Client: How does a small binder grip a surface where greasy side chains lie among charged and polar ones? The target is phosphoglycolate phosphatase from Marinifilaceae.

Target sequence: MIDSKAIIWDYNGTLLDDLSIGLQSINEMLSKRKLPLLSKESYREVFTFPVKNYYESIGFDFAKEEWDVVAKEFISLYSSLLPKSNIFPEAIQLLSHFSSLGKRQFILSAMEQNMLTHSVKTENIGNFFSEISGIDNIYASSKIENGIQMIKNNQLAPKDVCLLGDTTHDYEVAQELGCYCILIAAGHQSITKLKQTGCPIVVNHLNDIIKN

Starting minibinder: METAEEIFEEVKDDPELISNVVRIFFGEPPAPENREKVEKLLKRLEERGLSPSDLVRLADEEEAQ

Consultant: It has to cover nonpolar surface without stranding charges away from water. Initially, binder F26 sits among target V51, W67, A71 and I75, while binder S19 hydrogen-bonds to target D68 and binder E63 pairs with target K72. All structures and outcomes here are computed predictions, plausible but unconfirmed by experiment.

Client: Call the best design so far the parent. What does L50V+R57M+E63A do?

Consultant: It comes out far behind in the prediction, with no reliable placement on the target. In the parent, L50 grazes target N114, R57 rests against target S76, and E63 makes its salt bridge. Removing charges from helix 4 may be costly, but the edits cannot be separated.

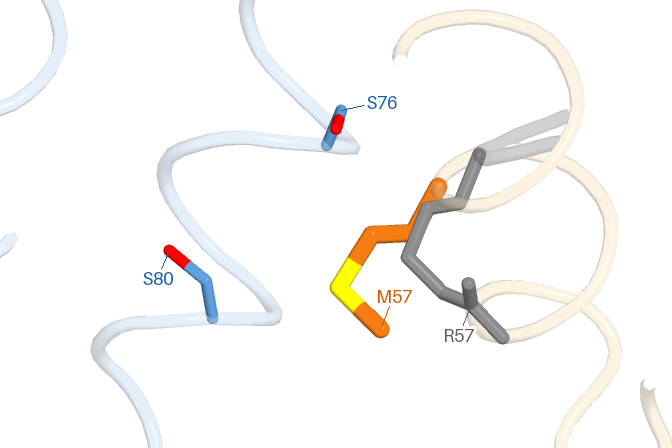
R57M beside target S76 and S80, with the old side chain gray, the new one orange and target residues blue. Here and below, any dashes link polar atoms that lie close in one sampled model; the description keeps to bonds found in a majority of the models.

Client: And S51L, in the loop before helix 4?

Consultant: The modelled interface improves, and this mutant becomes the parent. Serine only skims target E112, N114 and M115, whereas leucine settles against N114 and H118. Its larger nonpolar side chain probably fills space that serine leaves open.

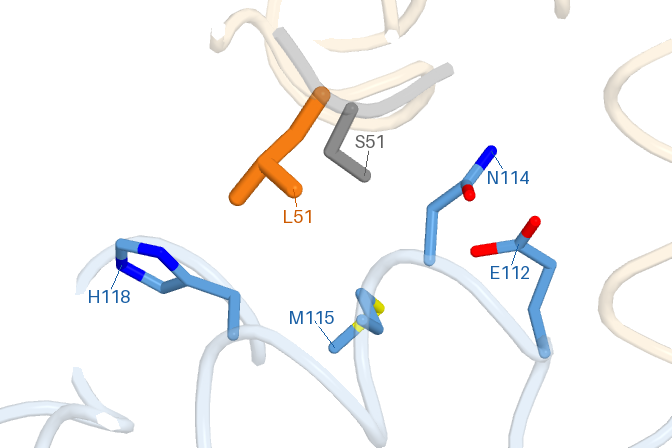
S51L with target E112, N114, M115 and H118.

Client: What about V22P+F26W in helix 2?

Consultant: That is expected to hurt badly. V22 normally touches target A71 and K72, beside F26's hydrophobic patch, but the mutant finds no dependable position. Proline may disrupt the helix, tryptophan may be too large, or both.

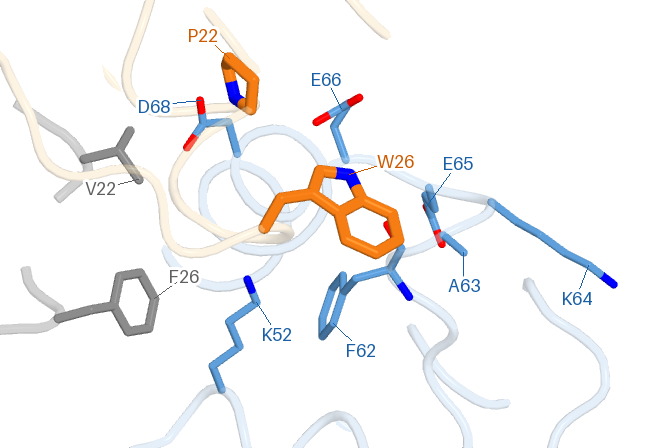
V22P+F26W laid onto the parent's pose, with target K52, F62, A63, K64, E65, E66 and D68.

Client: I18Q+F25W, on the same helix?

Consultant: The modelled interface deteriorates sharply. I18 hardly reaches target K72, while F25 lies against target I75, E112 and M115. Crowding by tryptophan is plausible, though the mutant's docking is too uncertain to confirm it.

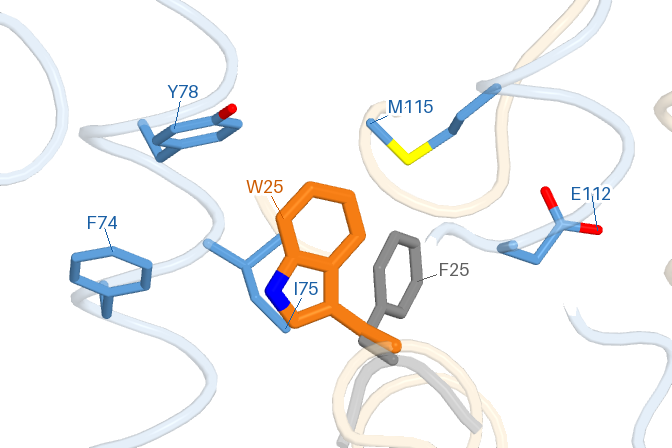
F25W with target F74, I75, Y78, E112 and M115.

Client: How does E39K+D60Y fare?

Consultant: It comes out ahead in the prediction, and both edits stay. On helix 3, K39 still touches target I138 but loses glutamate's hydrogen bond to Y139. On helix 4, Y60 gives up a hydrogen bond to target S76 but covers E73 as well as K72 and S76. A broad ring may suit that surface better than a carboxylate, although neither edit is tested alone.

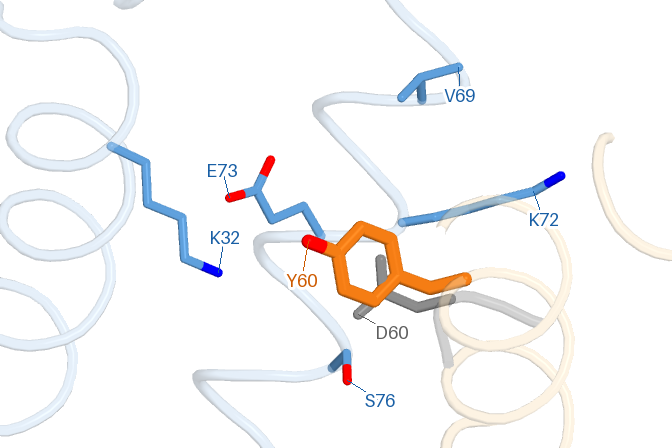
D60Y with target K32, V69, K72, E73 and S76.

Client: What happens with F25H+N34E+R57K?

Consultant: It falls far behind in the prediction. H25 retains target I75 and E112 but loses M115. Position 34 has no stable contact either way, and K57 still meets target S76. Hydrogen bonds to target D68 and N114 also disappear, so the damage may be distributed.

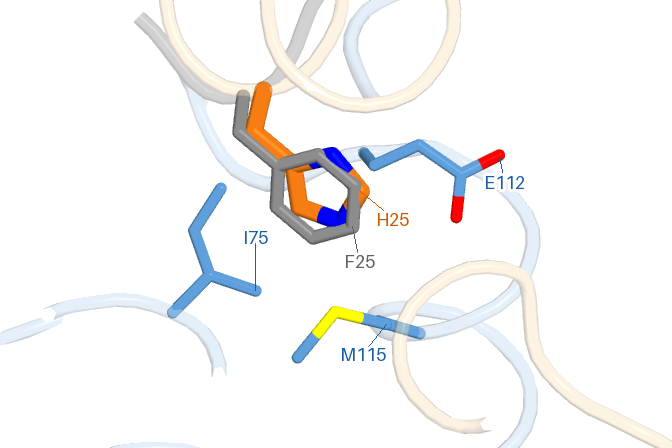
F25H with target I75, E112 and M115.

Client: And K39R+L42R+R57Y?

Consultant: This is expected to hurt greatly. Position 42 trades a backbone hydrogen bond to target N114 for salt bridges with E112 and D136, while R39 and Y57 keep their contacts with target I138 and S76. The contacts don't explain so large a setback.

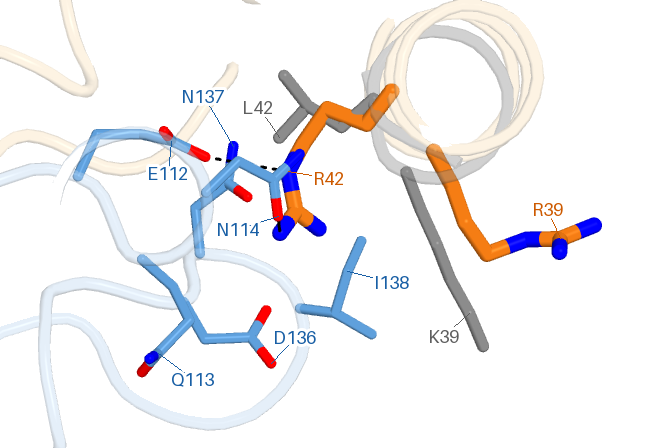
K39R+L42R with target E112, Q113, N114, D136, N137 and I138.

Client: What does F25H do alone?

Consultant: The modelled interface deteriorates. The smaller, more polar ring again loses target M115, as does binder L51. Binder R23 gains a salt bridge to target D68, apparently too little compensation.

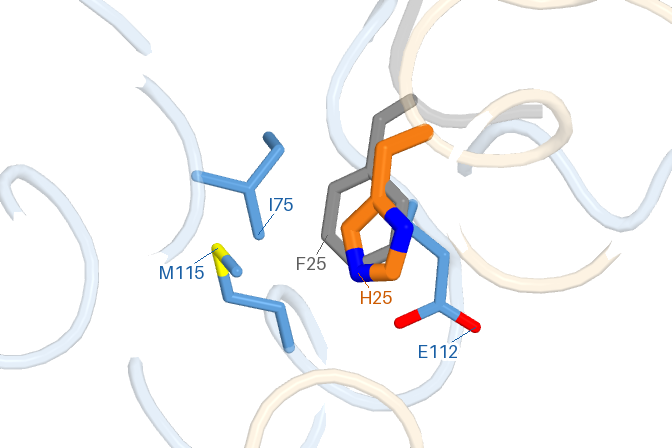
F25H alone, with target I75, E112 and M115.

Client: Does S19T matter?

Consultant: Yes, it comes out behind in the prediction. Serine's hydrogen bond to target D68 gives way to a glancing contact. Threonine keeps the hydroxyl, but its branching may point it differently.

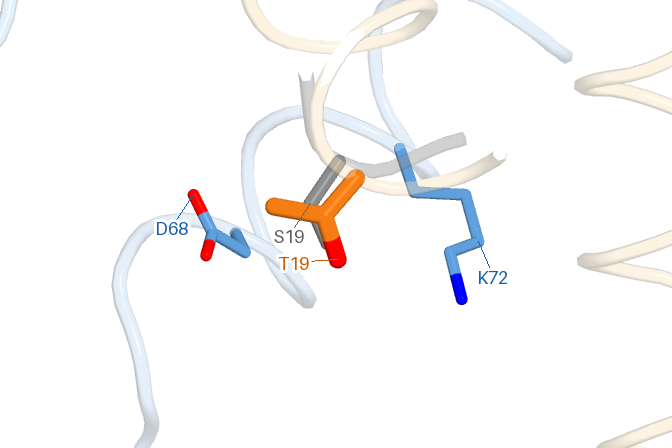
S19T with target D68 and K72.

Client: What about F25H+E63D?

Consultant: The pair is expected to help, and becomes the parent. H25 still loses target M115, and D63 keeps the salt bridge to target K72. The R23 bridge reappears, and binder I24 now reaches target N137. Since F25H alone hurts the same parent, E63D makes the difference in this setting. Perhaps the shorter acid adjusts how the binder sits.

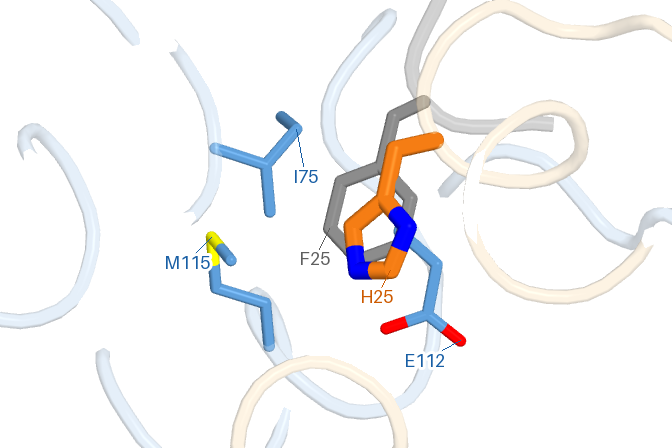
F25H in the paired mutant, with target I75, E112 and M115.

Client: And R23K+R57D?

Consultant: It lands far behind in the prediction, without a trustworthy bound arrangement. In the parent, R23 pairs with target D68 and R57 hydrogen-bonds to target S79. Lysine changes the pairing geometry, while aspartate shortens the reach and reverses the charge; either could be responsible.

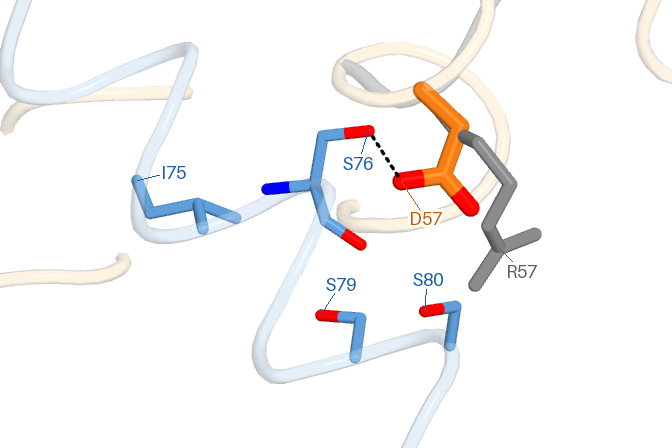
R57D with target I75, S76, S79 and S80.

Client: How about I24M+P52K?

Consultant: The modelled interface deteriorates severely, and the binder's position becomes uncertain. The parent's I24 contacts target E112 and N137, with a backbone hydrogen bond to the latter, and P52 leans on target N114. Flexible replacements may sacrifice the shape these stiffer residues provide.

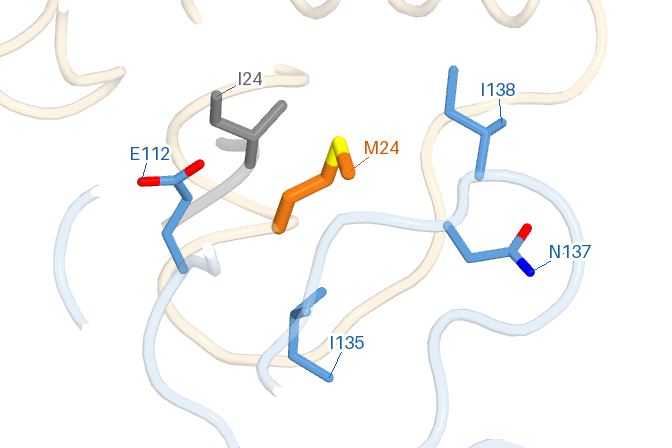
I24M with target E112, I135, N137 and I138.

Client: What does P29A+L42Y+S53V give?

Consultant: It comes out ahead in the prediction, and all three edits carry forward. Marginal contacts become fuller ones: A29 with target Y139, Y42 with target N137, and V53 with target S79 and M115. Binder H25 also reaches target M115, and F26 adds target F74. Broader packing seems to outweigh losses that include the S19 hydrogen bond, but no single edit can take the credit.

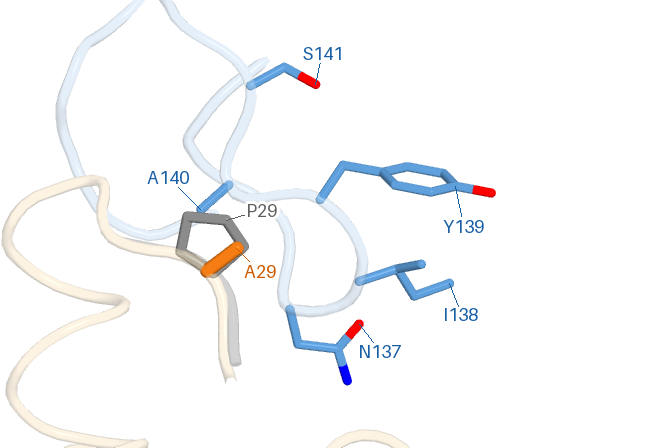
P29A with target N137, I138, Y139, A140 and S141.

Client: And removing that tyrosine's hydroxyl with Y42F?

Consultant: The prediction is about level, so the parent stays. The ring leaves target N137 and only brushes E112 and N114. Gains elsewhere, including the restored S19 hydrogen bond, may offset this.

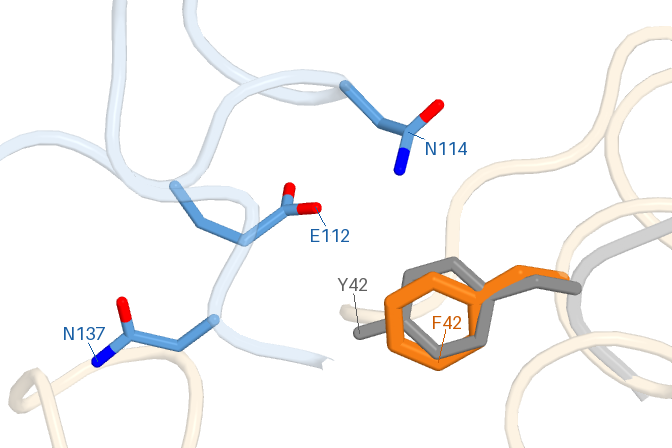
Y42F with target E112, N114 and N137.

Client: What about adding a hydroxyl with F26Y?

Consultant: The modelled interface is about as good, and F26 is retained. Tyrosine keeps target V51, W67, A71 and I75, loses F74, and hydrogen-bonds to the A71 backbone. That looks like an even trade.

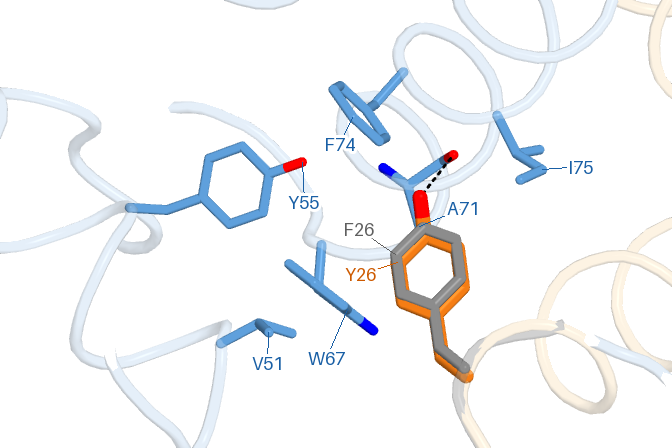
F26Y with target V51, Y55, W67, A71, F74 and I75.

Client: And E28I+V56L?

Consultant: It is expected to make little difference and is not kept. I28 replaces a hydrogen bond to target W67 with packing. L56 keeps the backbone hydrogen bond to target S76 but loses K72, while binder Y60 gains target L77. These shifts may cancel.

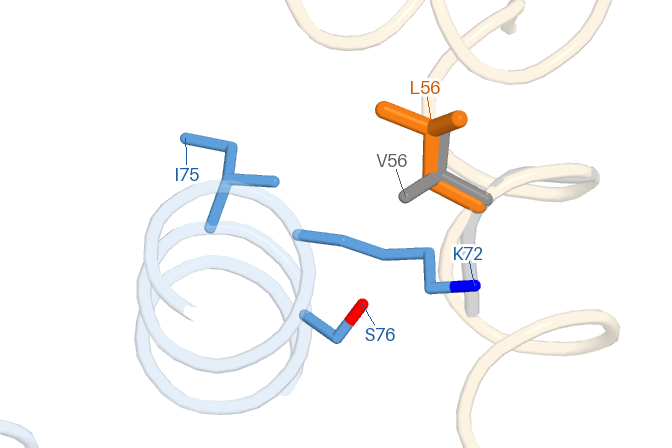
V56L with target K72, I75 and S76.

Client: Which design is best overall?

Consultant: The one carrying F25H+P29A+E39K+L42Y+S51L+S53V+D60Y+E63D. It comes out far ahead of the start in the prediction, with a confidently modelled interface.

Final sequence: METAEEIFEEVKDDPELISNVVRIHFGEAPAPENREKVKKLYKRLEERGLLPVDLVRLAYEEDAQ

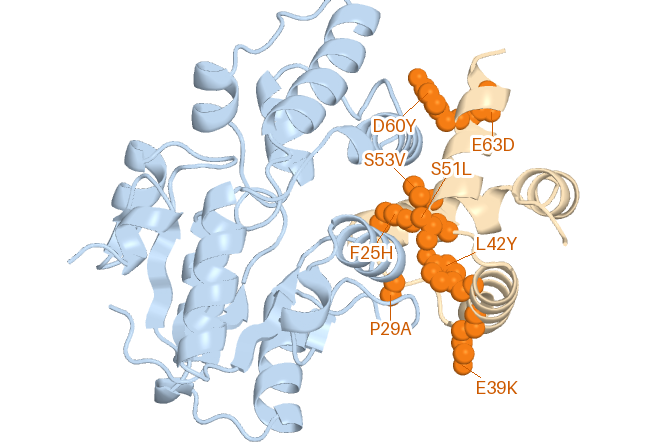
The final complex, with the target pale blue, the binder pale orange and side chains that differ from the start as orange spheres.

Client: So what does this target want from a binder?

Consultant: The predictions favor phenylalanine or tyrosine at binder position 26, against target V51, W67, A71 and I75. Around it, they favor broad packing: leucine at 51 against target N114 and H118 and, as parts of combined edits, alanine at 29, valine at 53, and aromatic rings at 42 and 60. The favored polar contacts pair binder R23 with target D68, binder D63 with target K72, and binder R57 with target S79. Histidine at 25 comes out ahead only alongside D63.

They argue against proline at 22, tryptophan at 25 or 26, flexible replacements at 24 and 52, and replacing R57, although each warning comes from mutants with several edits. Extra salt bridges alone do not guarantee a predicted gain, so charges seem most useful where the surrounding surfaces also fit.